Q: A phenylalanine on one target helix sits in the middle of this site, ringed by binder side chains. The target is a predicted nucleotidyltransferase from Bacillota, and the binder is a 74-residue helical minibinder.

Target: MIKYVIIYMKDGDNMEIYKGYYSDKKYQFIYNIEDIKKIVKPIFDEYKVNHVLLFGSYARNEASLISDIDLCIIEPKIKSLKLFSLKGDLQKALSKDIDIFQISSIEIDSPIYKNIFSEGITIYDSKYNH

Starting binder: QEKEIEQALEKLWILKDIFRENGEDELADEAQNSVKKLAKEVEDSDDLVLILKALKKIVKETVKKVIEVLKKKQ

Here is the predicted structure of the unmutated complex.
């Protein structure tokens, strides 16, 4: 298990970050999808996000005890700072590593694009939430 | 520009994870909240140069704090 990150700063505006350590995590549980929906709903409401798909191992019912939660925003397109903020709130609420993408930022016909469209499950849709 | 903003955010995310993995939840929250505050301040702006400058300052300050935390563990 890697526990330290080796970091240095160059003079001037360039900063380089090297990750030499990463502590193991005790994410020793697997959500069911309905619990994910309940937890993320107020967060997506706050951020005015309208349509989100779940994909990856959770969508395939293959999640392990340490699996990330993979999400893709279908609409709207949000700015990078807002996406960073949203990702942080989701990770804190779910206590899992979060990979969140926007469909507008994904290359058409890439492997990840194909996975999202082949296995994506709607976990939030503002049209059906009050 | 926009790519540079995304690269800076990626660096900041790594730094936040380092704080969390080392039990420094308050410092991780500070880094996260600095970005949330910046996002609100520039909500209607398209000045990517100004946004990048502000974000680089946050990254630079955060790196200094991570280095201090890591030195304590030696």
């Amino acid at each position: 298990m890697i526990k330290y990150v080796i970091i240095y700063m160059k003079d001037g505006d360039n900063m380089e970050i090297y990750k030499g350590y990463y502590s193991d995590k005790k994410y020793q549980f697997i959500y069911n999808i309905e619990d994910i929906k309940k937890i993320v709903k107020p967060i997506f409401d706050e951020y005015k996000v309208n349509h989100v798909l779940l994909f990856g191992s959770y969508a395939r019912n293959e999640a392990s005890l340490i699996s990330d939660i993979d999400l893709c925003i279908i609409e709207p397109k949000i700015k990078s700072l807002k996406l960073f903020s949203l990702k942080g709130d989701l990770q804190k609420a779910l206590s899992k590593d979060i990979d969140i993408f926007q469909i507008s930022s994904i290359e058409i016909d890439s492997p990840i694009y194909k996975n999202i469209f082949s296995e994506g499950i709607t976990i939030y849709d503002s049209k059906y939430n009050h | 520009q926009e790519k540079e903003i995304e690269q800076a955010l990626e660096k900041l995310w790594i730094l936040k994870d380092i704080f969390r993995e080392n039990g420094e939840d308050e410092l991780a929250d500070e880094a996260q909240n600095s970005v949330k505050k910046l996002a609100k301040e520039v909500e209607d702006s398209d000045d990517l140069v100004l946004i990048l400058k502000a974000l680089k300052k946050i990254v630079k300050e955060t790196v200094k704090k991570v280095i201090e935390v890591l030195k304590k563990k030696q």

How do they meet?

A: The structures and outcomes here are computed, so they are plausible predictions that no measurement has verified. The binder's first two helices surround that residue, the target's Phe84, and nearby Leu81, with salt bridges on either side.

Q: Step 1 makes two binder swaps, Q32N and V49A. What happens?

A: Gln32, in helix 2, lies against the target's Phe84 and hydrogen-bonds to its backbone; Val49, in helix 3, has no lasting contact. Predicted binding is about the same, so the start remains the running best. Asn32 reaches the target's Gly88 and Asp89 instead, apparently an even trade.

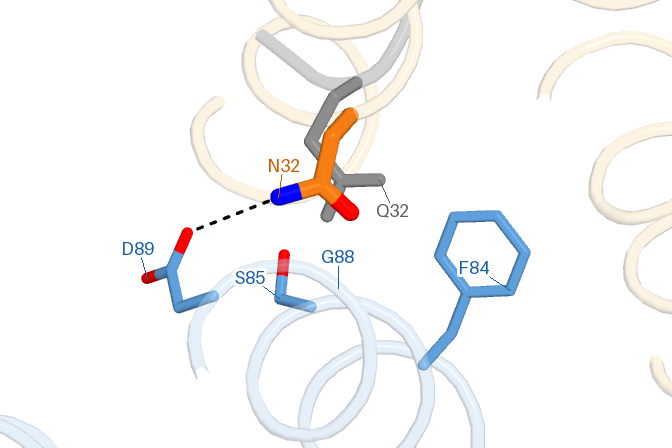
Q32N beside target Phe84, Ser85, Gly88 and Asp89, with the old side chain gray, the new one orange and target residues blue. Here and below, any dashes link polar atoms that lie close in one sampled model; the text goes by what most predictions agree on, which may be fewer bonds.

Q: And Q32N alone, in step 2?

A: Gln32 again gives up its hold on the target's Phe84. The model expects no real change in binding, and the swap is left behind. Asn32 again meets the target's Gly88 and hydrogen-bonds to Asp89, suggesting that V49A matters little.

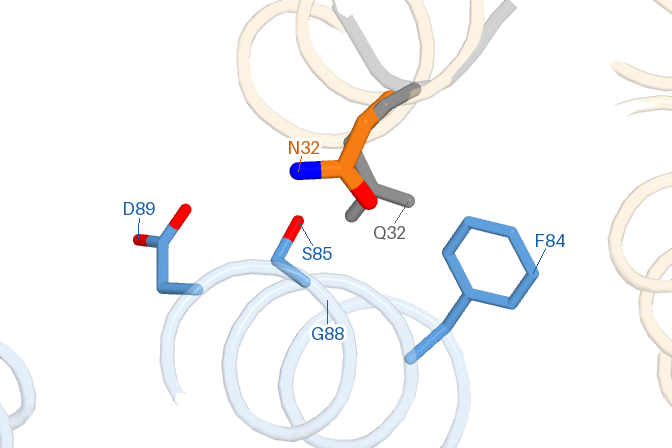
Q32N beside target Phe84, Ser85, Gly88 and Asp89.

Q: What about I14N with E21M in step 3?

A: Both are in helix 1, where Ile14 grazes the target's Ile17, and Glu21 its Tyr22 and Ser23. The pair is predicted to impair binding severely and is dropped. No reliable bound arrangement emerges, and such faint original contacts don't explain why.

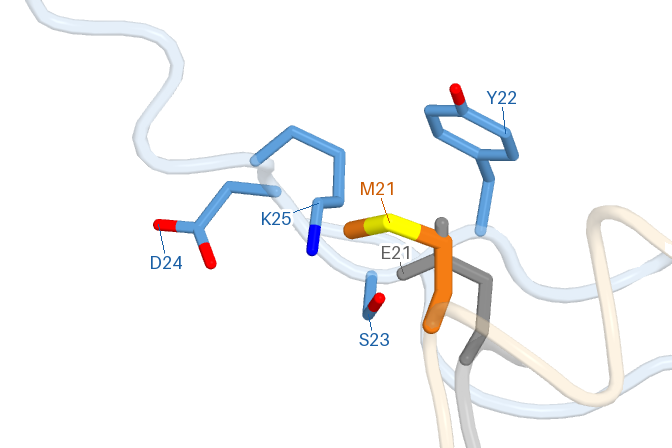
E21M near target Tyr22, Ser23, Asp24 and Lys25.

Q: Step 4 tries Q32R. How does it fare?

A: Replacing the glutamine that touches the target's Phe84 is predicted to impair binding greatly, so Gln32 stays. The binder cannot be placed with confidence. Arginine may be too long to fit against the target helix.

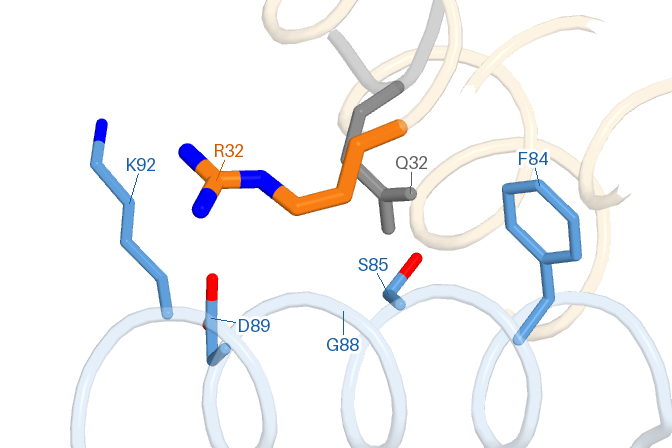
Q32R near target Phe84, Ser85, Gly88, Asp89 and Lys92.

Q: And step 5, Q32W with K64V?

A: Gln32 rests on the target's Phe84, while Lys64, in helix 3, only brushes its Met9. Together the swaps are predicted to impair binding sharply, and neither is kept. The complex becomes uncertain. Crowding at position 32 would fit the arginine result, though K64V may contribute.

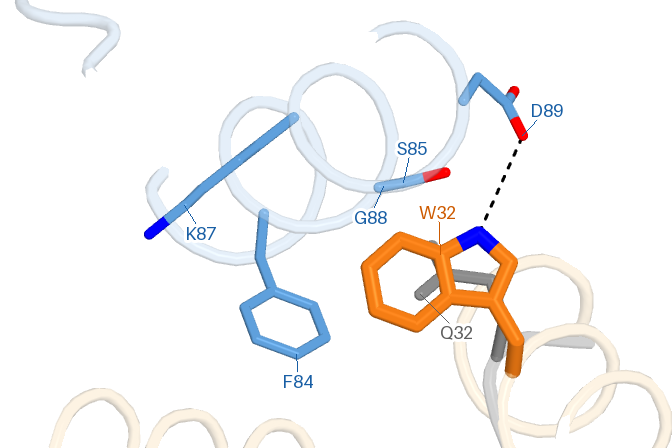
Q32W near target Phe84, Ser85, Lys87, Gly88 and Asp89.

Q: What does K16M do in step 6?

A: Lys16, in helix 1, scarcely reaches the target's Gln91. This swap is predicted to improve binding and gives a new running best. Met16 settles against the target's Phe84. A flexible nonpolar chain on that ring probably outweighs the contacts lost elsewhere, with the target's Met15 and Ile17.

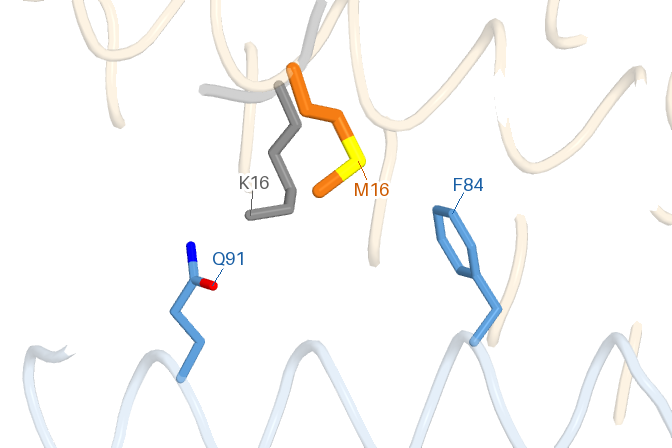
K16M beside target Phe84 and Gln91.

Q: Step 7 brings L12H. What follows?

A: Leu12, in helix 1, also leans on the target's Phe84. Expected binding hardly moves, so leucine stays. His12 still touches the ring, but the binder shifts and its Gln32 loses hold of the target's Phe84 and Ser85. Histidine's flat face may be an adequate substitute.

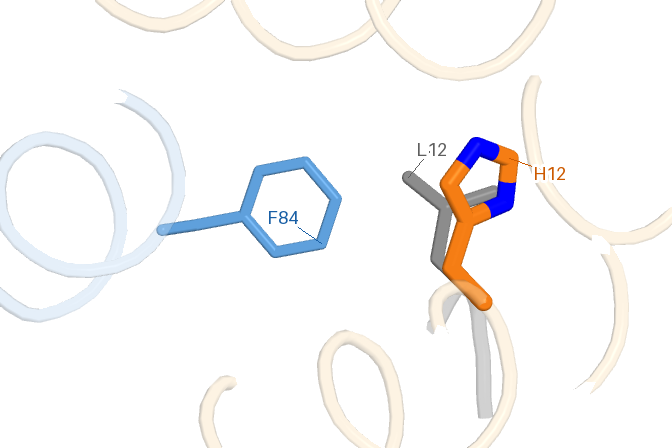
L12H beside target Phe84.

Q: How about I18Y and A39I in step 8?

A: Ile18, in helix 1, skims the target's Ile17, and Ala39, in helix 2, sits against its Leu81. Modelled binding stays roughly level, and neither swap is adopted. Tyr18 finds no steady partner, while Ile39 still meets Leu81. The extra bulk seems tolerated, although the binder's Gln32 and Lys36 lose some contacts.

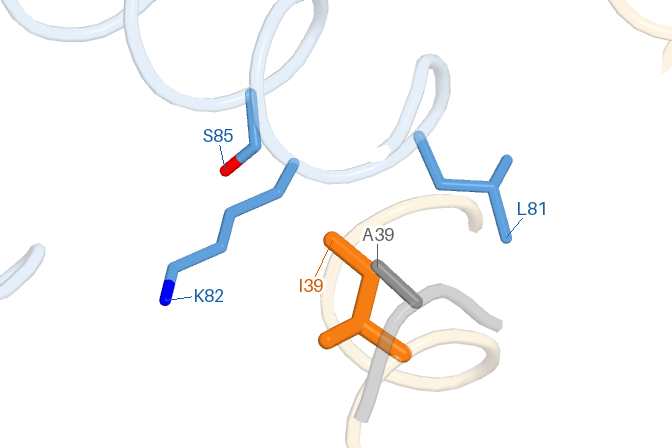
A39I beside target Leu81, Lys82 and Ser85.

Q: And M16R in step 9?

A: Met16 lies against the target's Phe84. Arginine there is predicted to impair binding heavily, so methionine remains. Arg16 leaves the ring and only grazes the target's Gln91, as lysine does. This position likely prefers a nonpolar chain to a positive charge.

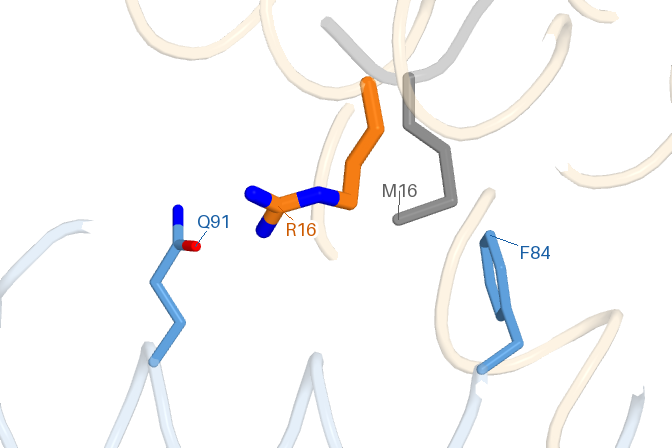
M16R beside target Phe84 and Gln91.

Q: Step 10 applies Q32N with Met16 in place. What is the result?

A: Here Gln32 touches the target's Phe84 and hydrogen-bonds to the backbone of both Phe84 and Ser85. The swap is predicted to improve binding and joins the running best. Asn32 nestles against the target's Ser85 and Gly88, hydrogen-bonding to the Ser85 backbone and Asp89. The binder's Lys36 gains a salt bridge to the target's Glu46, and binder Val35 reaches target Leu81. Since this swap is neutral earlier, the shorter amide's benefit seems to depend on Met16.

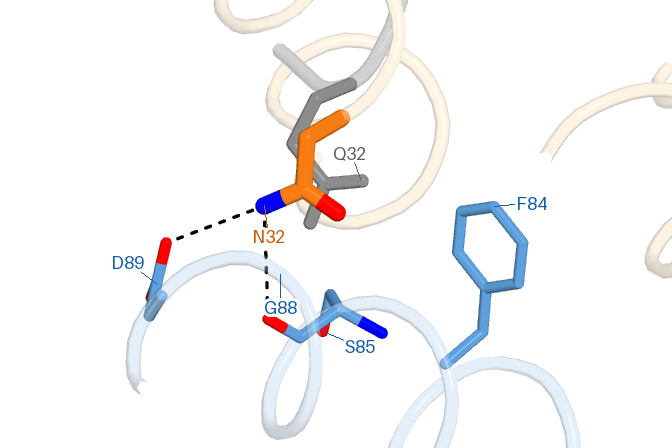
Q32N beside target Phe84, Ser85, Gly88 and Asp89.

Q: What of step 11, L12R with L70V?

A: Leu12 contacts the target's Phe84; Leu70, in helix 3, has no regular partner. These swaps are predicted to impair binding badly and are discarded. No dependable complex results. A charge beside the ring is a plausible cause, but the two effects cannot be separated.

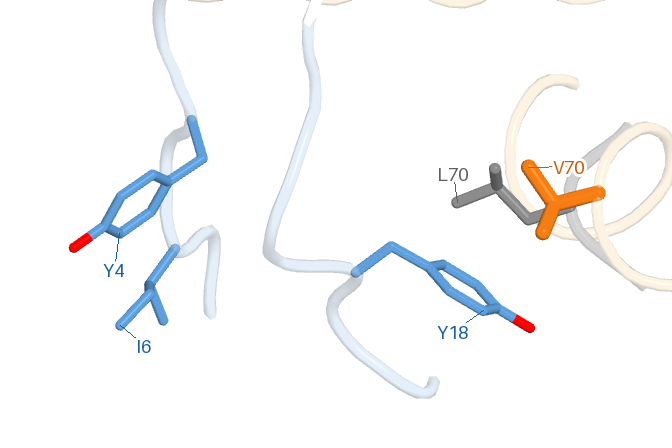
L70V near target Tyr4, Ile6 and Tyr18.

Q: Step 12 is L9V. How does that go?

A: Leu9, in helix 1, spans the target's Ser80, Leu81 and Phe84. Shortening it is predicted to impair binding greatly, so leucine is retained. The binder's placement becomes unclear. Valine probably cannot fill the same space, and it is less comfortable in a helix.

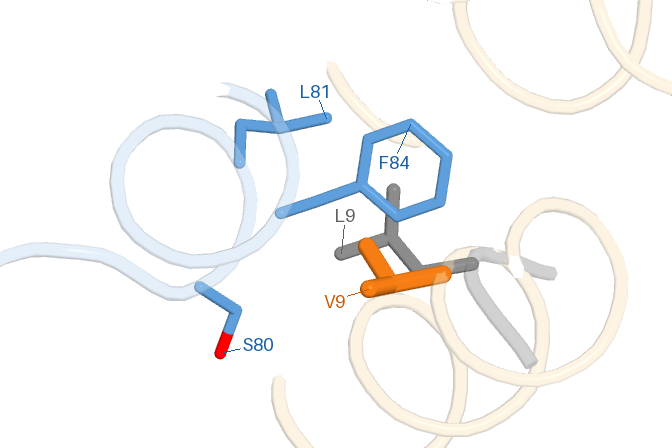
L9V near target Ser80, Leu81 and Phe84.

Q: And I14E with N22Y in step 13?

A: Neither Ile14 nor Asn22, both in helix 1, steadily touches the target. The pair is predicted to improve binding, and both enter the running best. The new residues make no lasting contacts either, so the interface doesn't explain the gain, and neither swap can be singled out.

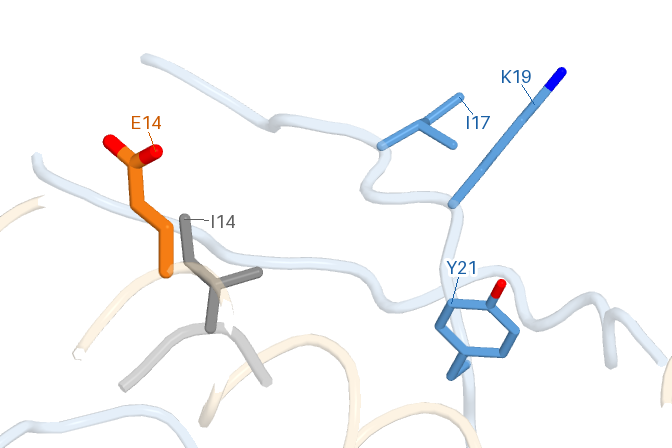
I14E near target Ile17, Lys19 and Tyr21.

Q: What comes of E43I in step 14?

A: Glu43, in a binder loop, hydrogen-bonds through its backbone to the target's Lys79. Isoleucine is predicted to impair binding severely and is not kept. Ile43 merely brushes Lys79. Perhaps the branched side chain reshapes the loop, or the lost negative charge weakens attraction to the lysine.

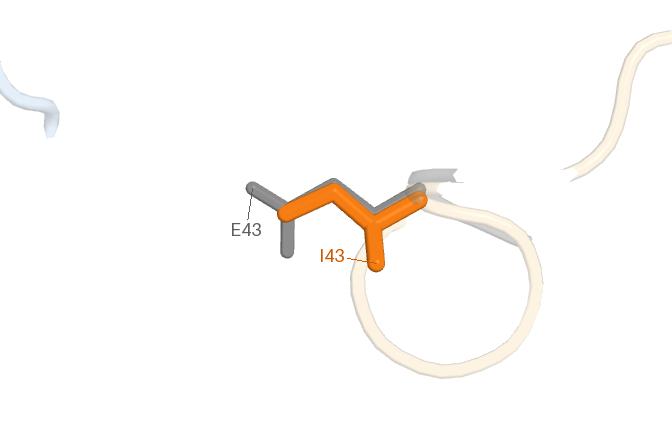
Close-up of the binder swap E43I.

Q: Step 15 combines L9V and E21K. What then?

A: The binder's Leu9 now rests on the target's Ser80 and Phe84, and its Glu21 on the target's Tyr21. The combination is predicted to impair binding sharply and is set aside. The model finds no convincing fit. L9V alone has a similar effect earlier, so this says little about E21K.

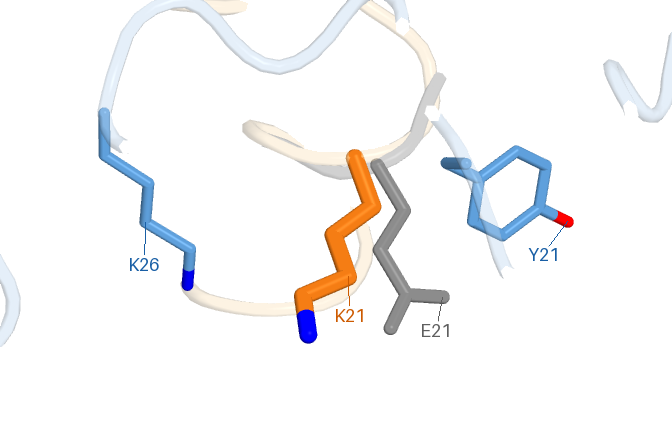
E21K near target Tyr21 and Lys26.

Q: And K36W in step 16?

A: Lys36, in helix 2, forms salt bridges with the target's Glu46 and Asp89 while lying along Tyr47 and Ser85. Tryptophan is predicted to impair binding by a wide margin, so lysine stays. Trp36 keeps the packing but loses the bridges, and the binder's Ile51 parts from the target's Leu81. The positive charge likely matters between those acids.

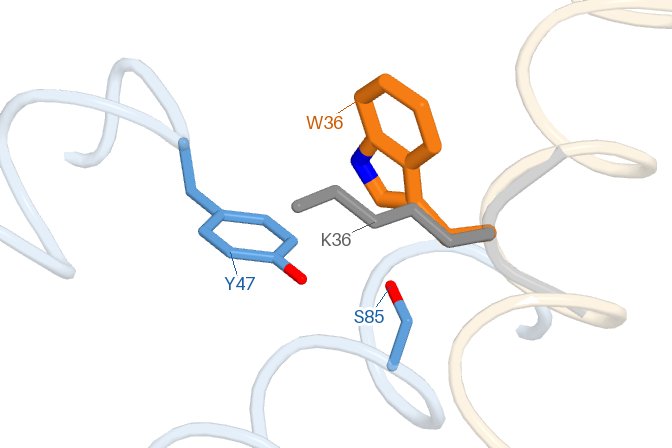
K36W beside target Tyr47 and Ser85.

Q: Which design comes out best overall?

A: The one carrying I14E, K16M, N22Y and Q32N. It is predicted to bind far better than the start, with a confidently modelled interface.

Final binder: QEKEIEQALEKLWELMDIFREYGEDELADEANNSVKKLAKEVEDSDDLVLILKALKKIVKETVKKVIEVLKKKQ

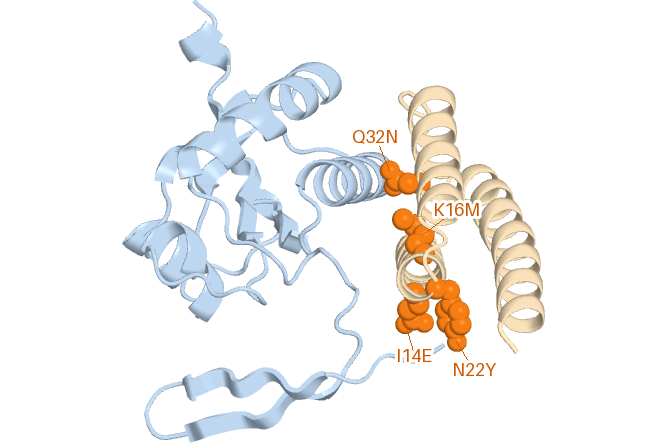
The whole final complex, with the target pale blue, the binder pale orange and side chains that differ from the start as orange spheres.

Q: So what does this target want from a binder?

A: The predictions favor nonpolar cover for the target's Phe84, supplied by the binder's Leu9, Leu12, Trp13, Met16 and Val35, and for its Leu81, supplied by Val35, Leu38, Ala39 and Ile51. Around that core, they favor a short amide at binder position 32 when Met16 is present, Lys36 between the target's Glu46 and Asp89, Asp29 opposite its Lys92, and Glu43 in the loop by its Lys79. The binder's Glu14 and Tyr22 are favored as a pair, for unclear reasons. The predictions argue against shortening Leu9, placing positive charge at 16, putting a large side chain at 32, or trading the charges at 36 and 43 for hydrophobic bulk.